Designing a minibinder against an archaeal Lrp/AsnC family regulator

The target is an Lrp/AsnC family transcriptional regulator from Archaea.

Target sequence: MLKALILINTDSGAESEVSEKLLEIPAVKAVHIVYGVYDIIVEMEVEGYEELRSTVSKIRSIPRVRSTTTLIVTR

Starting binder sequence: MEFKSLEEFLEYAKQQIEQAKKEGNKEEAISVAKTVVIAAAIYAKENGGQLSPEVLELLREIVKAVEEFLNS

Folding the sequences together gives this model.
């Protein structure tokens, strides 16, 4: 299992809408709307790097997602 | 953009804080610090509740840098 945090910026006001779409993705384990330089933090678990890239691509396709940043959880 | 460790992410966050200081943007510095603290907490949860001494020092440095900027 590969664990990652995905840090997301959305259009202003789109945070709840984007969060609902994120929760439909099986690899997404939790979604946190935050008040910071990023709008949303997603906890993600995938089988490997190929699934990670595929899932990030799906996230970036959600309407009103502006950017994503991936932080791999190591240990 | 992709970070392979929390240490890399925190080093990047320090650069964001330095940029905010150059711009006189205290709100941005606060925003970076808040995100860093939240991301580190979630990371620790996923990593068995542990953060390395190196990560903890970086977090302390970030918080201190922002506090000093806010009080300047």
């Amino acid at each position: 299992m590969l664990k990652a945090l995905i840090l997301i910026n959305t259009d202003s006001g789109a945070e709840s809408e984007v969060s609902e779409k994120l929760l439909e993705i099986p690899a997404v384990k939790a979604v946190h709307i935050v008040y910071g330089v990023y709008d949303i933090i997603v906890e993600m678990e995938v089988e490997g790097y190929e699934e990670l890239r595929s899932t990030v691509s799906k996230i970036r396709s959600i309407p009103r997602v502006r950017s994503t940043t991936t932080l791999i959880v190591t240990r | 953009m992709e970070f392979k460790s929390l240490e890399e992410f925190l080093e990047y966050a320090k650069q964001q804080i330095e940029q905010a200081k150059k711009e006189g943007n205290k709100e941005e510095a606060i925003s970076v610090a808040k995100t860093v603290v939240i991301a580190a907490a979630i990371y620790a949860k996923e990593n068995g509740g542990q953060l390395s001494p190196e990560v903890l020092e970086l977090l302390r440095e970030i918080v201190k840098a922002v506090e000093e900027f806010l009080n300047s």

All structures and binding outcomes here are computed predictions, and none has been measured.

The first variant carries E46→L in the binder's second helix, where the glutamate forms a salt bridge with target K3 but also lies near the negative charges of target E43 and E45. Built from the starting design, it is predicted to be much the stronger binder. The leucine rests against target E43 and V73, and binder N47 gains a hydrogen bond to the backbone of target T74. Relief from charge repulsion, together with new nonpolar contact, probably outweighs the lost salt bridge. This variant becomes the current lead.

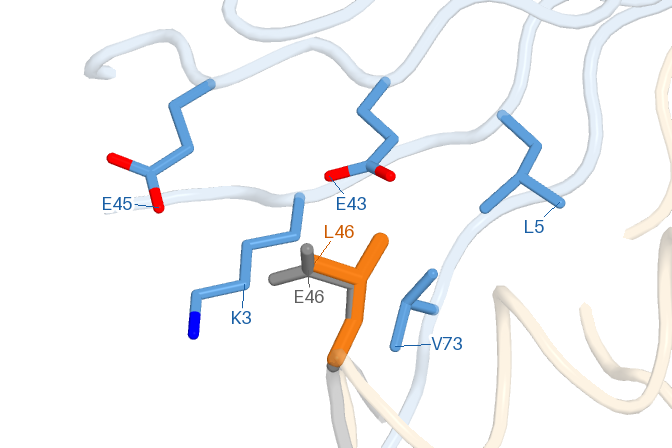
E46→L is shown with the old side chain in gray, the new one in orange, and target K3, L5, E43, E45 and V73 in blue. Here and below, any dashes link polar atoms that lie close in one sampled model; a bond that most other predictions lack is treated as absent in the text.

The mutation K34→A shortens a second-helix lysine that hydrogen bonds to the backbone of target Y35. When modeled, it appears to enhance binding greatly. The alanine sits against Y35, while binder T35 loses its packing against target V37 and binder N47 gives up its bond to target T74. A methyl group may fit this close approach better than a long, charged chain that is costly to immobilize and strip of water. The current lead now holds K34→A and E46→L.

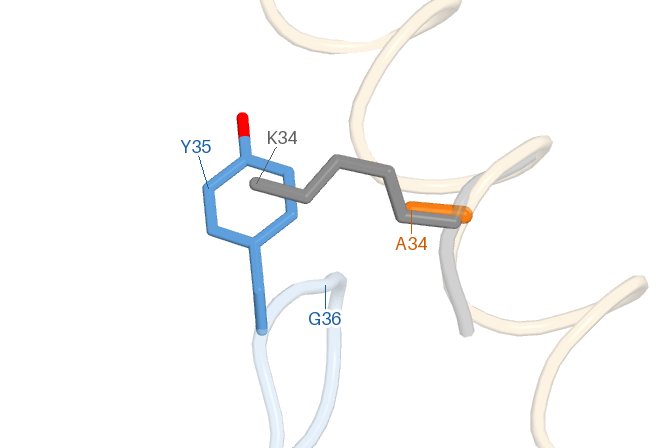
K34→A is shown beside target Y35 and G36.

In the binder's N-terminal strand, E2→Q neutralizes a glutamate that hydrogen bonds to target Y49 and lies against both Y49 and T70. On evaluation, this variant is predicted to bind more weakly than the current lead. The glutamine keeps only the T70 contact, although binder T35 regains its packing with target V37. Losing the Y49 interaction is a plausible cost in this particular design, and E2 stays.

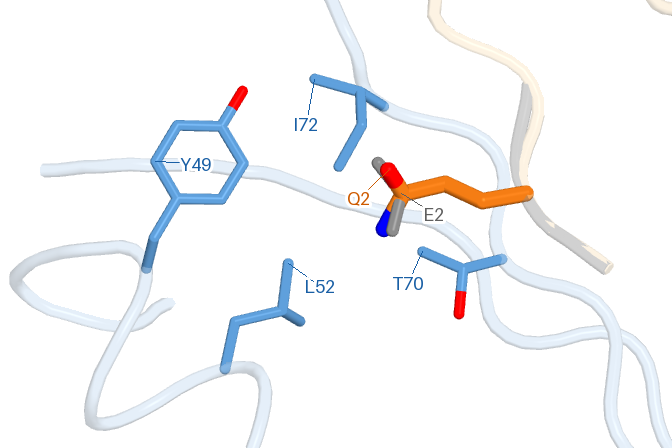
E2→Q is shown with target Y49, L52, T70 and I72.

Binder T35, in the second helix, hydrogen bonds to the backbone of target V37 and leans on target Y38. Assuming the binder acquires T35→N, the complex is expected to be far less stable. The asparagine bonds to the backbone of target Y35, V37 and Y38 and touches G36, V37 and Y38, while binder A34 loses contact with Y35. Extra hydrogen bonds need not help, since they replace bonds to water, and the more polar amide may disturb the fit against this loop. The threonine is retained.

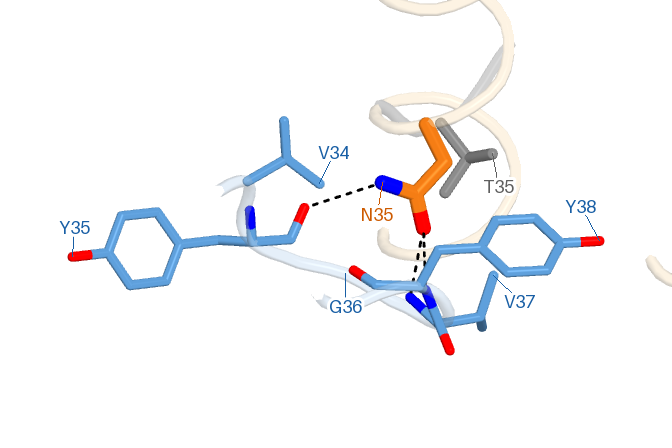
T35→N is shown along the target loop from V34 to Y38.

The mutation V32→I enlarges a second-helix residue that touches target V37. With it in place, the binder roughly matches the current lead in predicted binding. The isoleucine meets the same V37 and finds no new partner, so the extra carbon seems to add little. The mutation is not kept.

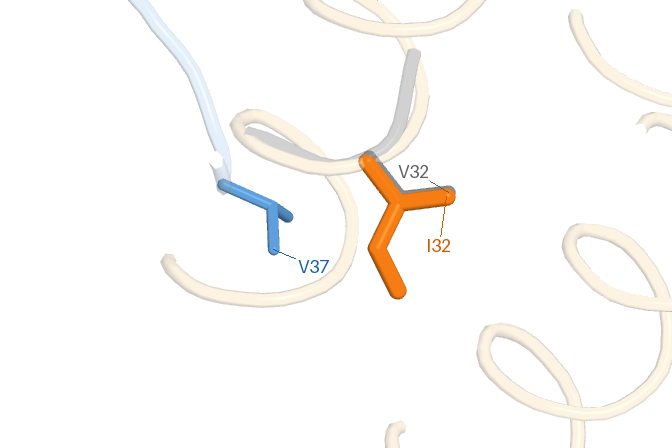
V32→I is shown next to target V37.

The next variant pairs A39→V with I42→L in the second helix. Binder A39 only grazes target L5 and I41, while I42 lies against target L5, H32, I41 and E43. If both mutations go ahead, the current lead is predicted to be outperformed. V39 reaches target L7, and L42 keeps L5, H32 and I41 but leaves E43. Binder I38 also gains contact with target I41, and binder L46 with target L5. The helix probably fits the target's nonpolar strand residues more snugly, though neither mutation can be credited alone. Both join the current lead.

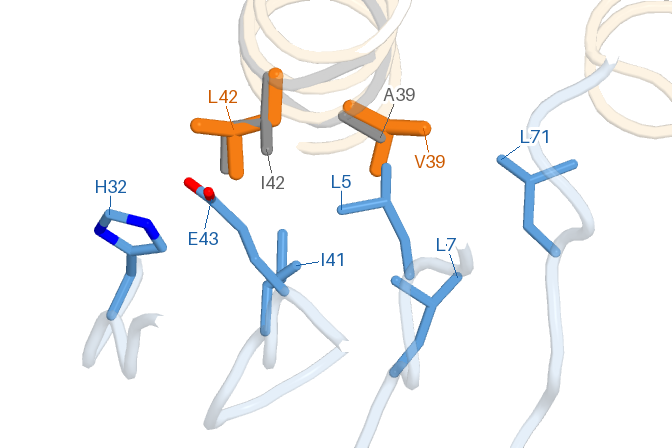
A39→V and I42→L are shown with target L5, L7, H32, I41, E43 and L71.

The mutations K4→Q and I30→V alter a binder loop residue that brushes target I72 and T74 and a second-helix residue that brushes target Y35. Built from the current lead, the variant is predicted to bind neither appreciably more strongly nor more weakly. Q4 stays faintly in touch with I72, V30 has no lasting partner, and binder I38 loses its contact with target I41. Both mutated positions seem too peripheral to matter much, and neither change is kept.

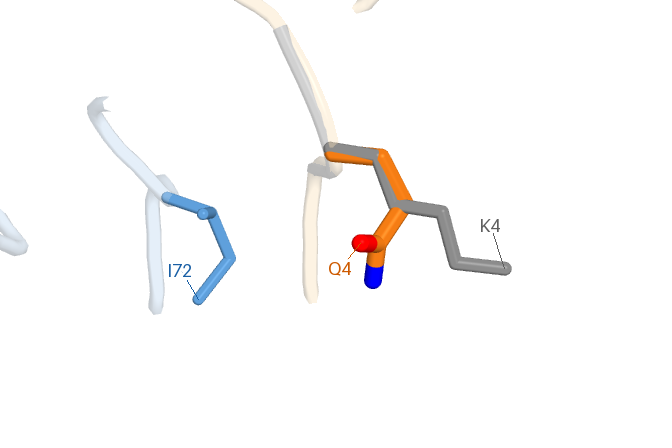
K4→Q is shown near target I72.

The mutation E2→Y puts an aromatic ring on the binder's strand, where the glutamate now rests only against target T70. As modeled, it appears to leave binding essentially unaffected. The tyrosine also lies against T70. With no Y49 bond to lose in this lead, the position apparently has no special need for a negative charge. The current lead is unchanged.

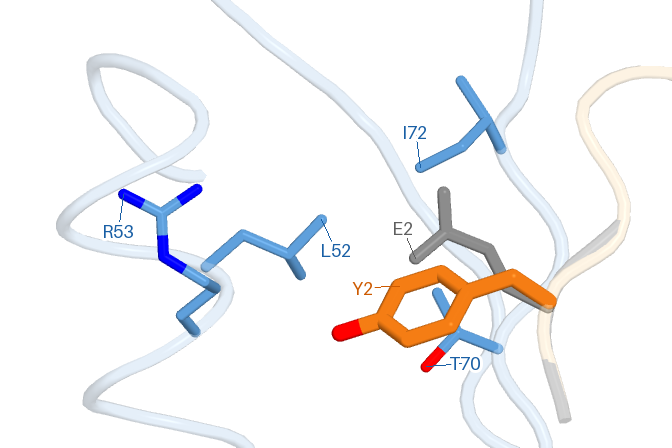
E2→Y is shown with target L52, R53, T70 and I72.

Another variant combines F9→S and L46→F. Binder F9, in the first helix, nestles against target L7, Y38 and L71, while L46 contacts target L5, E43 and V73 and makes a backbone hydrogen bond with target K3. Once evaluated, this binder is predicted to bind far more weakly than the current lead. S9 scarcely reaches L71, and F46 lies against K3, L5, E43 and V73. The binder's strand also shifts: M1 and E2 lose their hold on target T69 and T70, while F3 picks up target Y49, L52 and T70. Removing the ring at position 9 probably leaves a hydrophobic gap, but the added bulk at 46 may share the blame. Both are dropped.

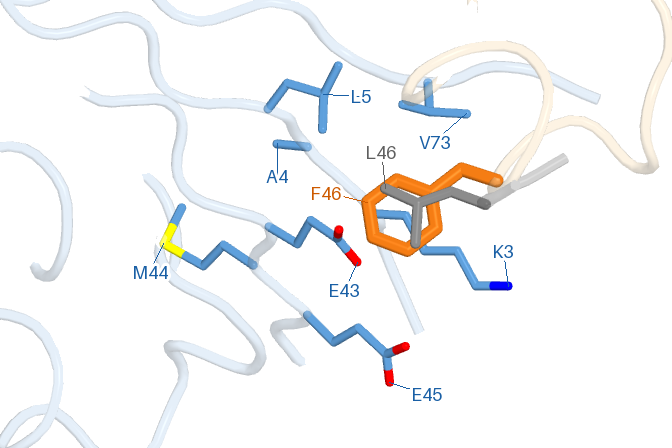
L46→F is shown with target K3, L5, E43, V73 and neighboring residues.

Next, I30→V is tried alone, trimming the second-helix isoleucine that skims target Y35. With this mutation in place, predicted binding is about level with the current lead. The valine skims Y35 too, and binder E2 gains contact with target I72. As in the earlier pairing, the missing carbon seems to matter little, and I30 remains.

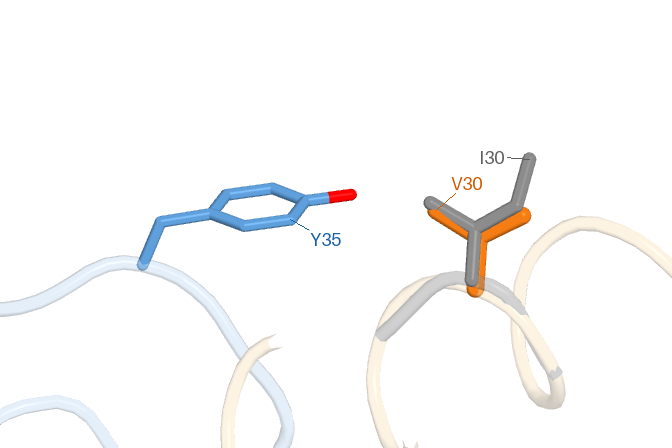
I30→V is shown beside target Y35.

The pair M1→Y and F9→T changes the binder's strand and first helix. M1 lies against target T69 and shares a backbone hydrogen bond with T70, while F9 covers target L7, Y38 and L71. If these mutations go ahead, the current lead is expected to remain by far the better binder. Y1 moves to target R53 and V56, bonding to the R53 backbone, and T9 keeps only Y38. Binder E2 takes over the T69 contact and T70 backbone pairing from M1 and F3. Another loss with a small polar residue at position 9 suggests that the ring matters, although the displaced strand could also be responsible. Neither mutation is adopted.

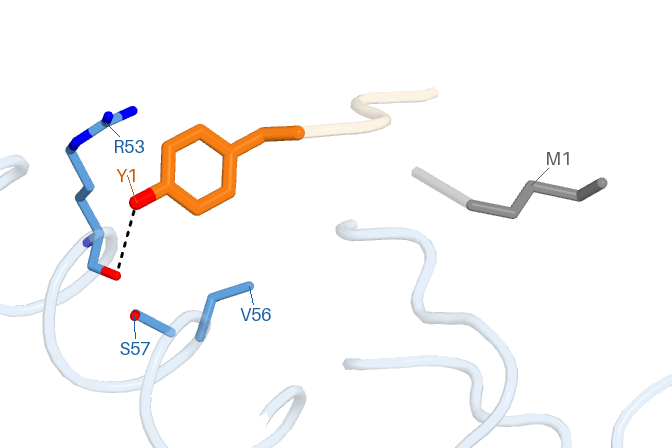
M1→Y is shown with target R53, V56 and S57, with the old binder laid onto the new pose.

The mutation F3→Q replaces a strand residue that presses against target T69 and L71 and pairs its backbone with those of target T70 and I72. Should it go ahead, the current lead is predicted to stay the better binder. The glutamine touches only T70. Binder M1 moves from target T69 and T70 to R53 and V56, and binder E2 now pairs with the T70 backbone. The phenyl ring probably helps hold the strand in register, which would explain how a side-chain change disrupts backbone bonds. F3 is retained.

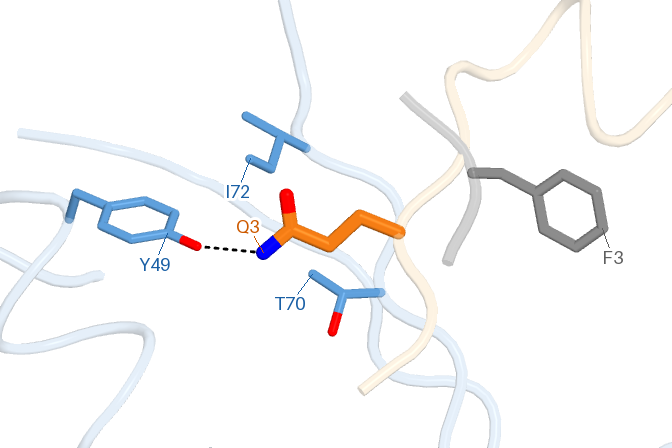
F3→Q is shown with target Y49, T70 and I72, with the old binder superimposed on the new pose.

The mutations F3→V and S5→M change that same phenylalanine, which lies along target T69 to I72, and a binder loop serine in faint contact with target L71 and I72. Made from the current lead, the variant is predicted to be a far weaker binder. It cannot be placed reliably on the target, so its contacts offer no explanation. Loss of the ring would fit the previous result, but the methionine's effect cannot be separated out. Both are discarded.

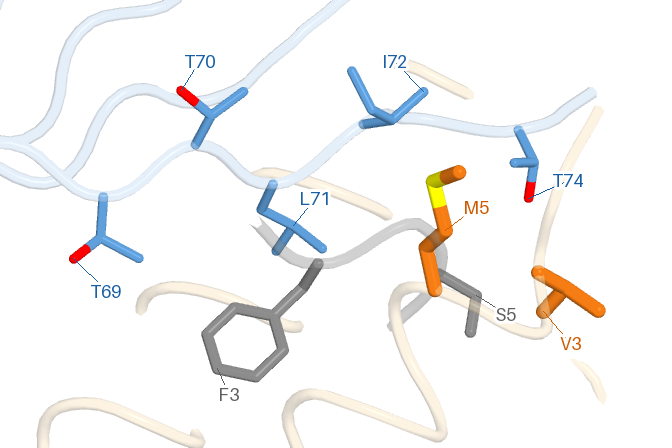
F3→V and S5→M are shown with target T69, T70, L71, I72 and T74, with the variant laid onto the earlier design's pose.

In the second helix, Y43→L removes a tyrosine that lies against target L71 and V73 and hydrogen bonds to the backbone and side chain of target T74. In the model, this appears to impair binding. The leucine keeps L71 and V73 and adds target L5, but the T74 bonds disappear and binder V39 loses target L7. Nonpolar contact alone apparently cannot replace a ring tipped with a hydroxyl, so Y43 stays.

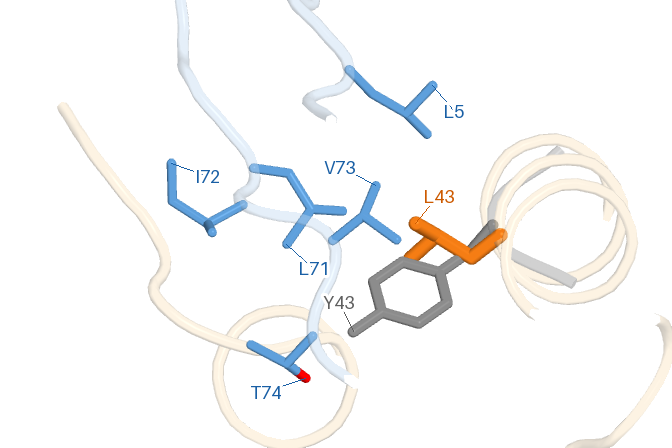
Y43→L is shown with target L5, L71, I72, V73 and T74.

The pair F3→Y and L46→Q adds polar groups to the binder's strand and second helix. F3 contacts target T69 and L71 and pairs with T70 and I72, while L46 meets target K3, L5, E43 and V73. On evaluation, predicted binding is far weaker than that of the current lead. Y3 now faces target Y49, L52, T70 and I72, binder K4 takes over the backbone pairing, and binder M1 and E2 lose their contacts. Q46 keeps the leucine's neighbors but lacks its backbone bond with K3. The slipped strand, an amide beside nonpolar residues, or both may explain the loss. Neither mutation is carried forward.

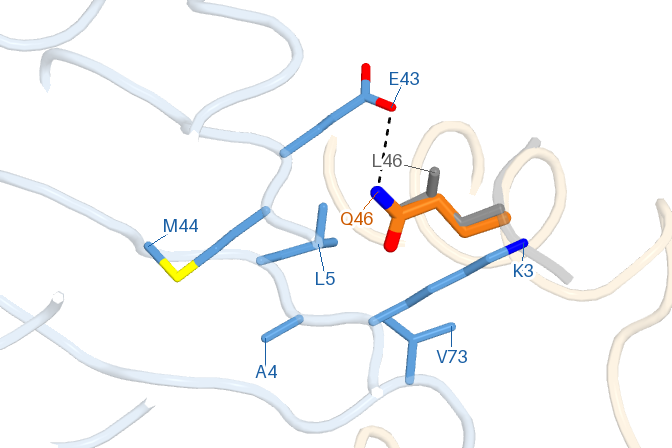
L46→Q is shown with target K3, A4, L5, E43, M44 and V73.

Binder S31, in the second helix, sits against target G36. Assuming the binder acquires S31→A, the complex is expected to be about as stable as before. The alanine makes the same contact, suggesting that the hydroxyl contributes little here. The serine is left in place.

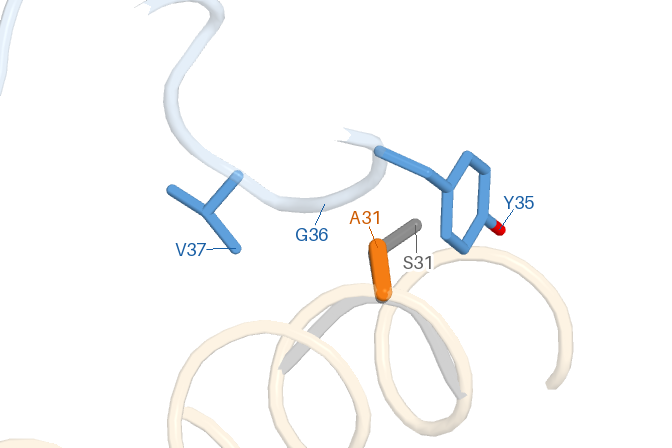
S31→A is shown with target Y35, G36 and V37.

The best design overall carries K34→A, A39→V, I42→L and E46→L, and is predicted to bind far more strongly than the starting design.

Final binder sequence: MEFKSLEEFLEYAKQQIEQAKKEGNKEEAISVAATVVIVAALYAKLNGGQLSPEVLELLREIVKAVEEFLNS

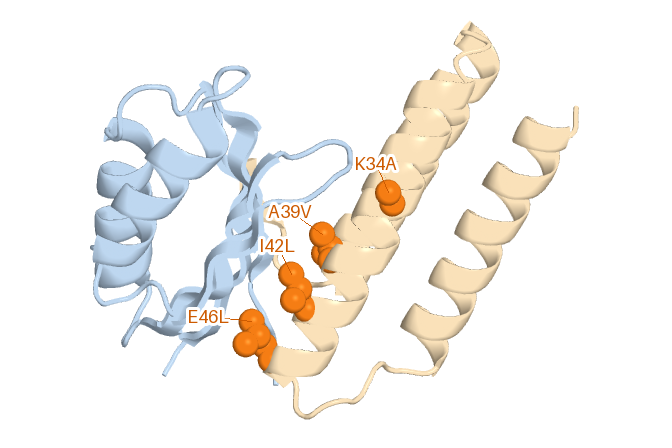
The final complex is shown with the target in pale blue, the binder in pale orange, and side chains that differ from the start as orange spheres.

The predictions favor a binder that covers the target's strands with nonpolar side chains. Binder I38, V39, L42 and L46 supply aliphatic contact around target L5, L7, I41 and V73. Leucine suits position 46 much better than a glutamate near target E43 and E45, while binder K45 offers E43 a complementary charge. At binder position 43, tyrosine is preferred, probably because it combines packing with hydrogen bonds to target T74. Against the target loop from Y35 to Y38, the binder does best with alanine at 34 and threonine at 35.

The predictions also favor a binder strand paired with target T70 and I72, with phenylalanine at position 3. Phenylalanine at binder position 9 looks valuable too, though it is only ever changed alongside another residue. Binder positions 4, 30, 31 and 32 tolerate the modest changes tried, and position 2 accepts tyrosine, although glutamine fares worse in an earlier lead. The changes to avoid are those that shift the strand's register, remove the aromatic rings at the interface, or trade a close fit for extra polar contacts.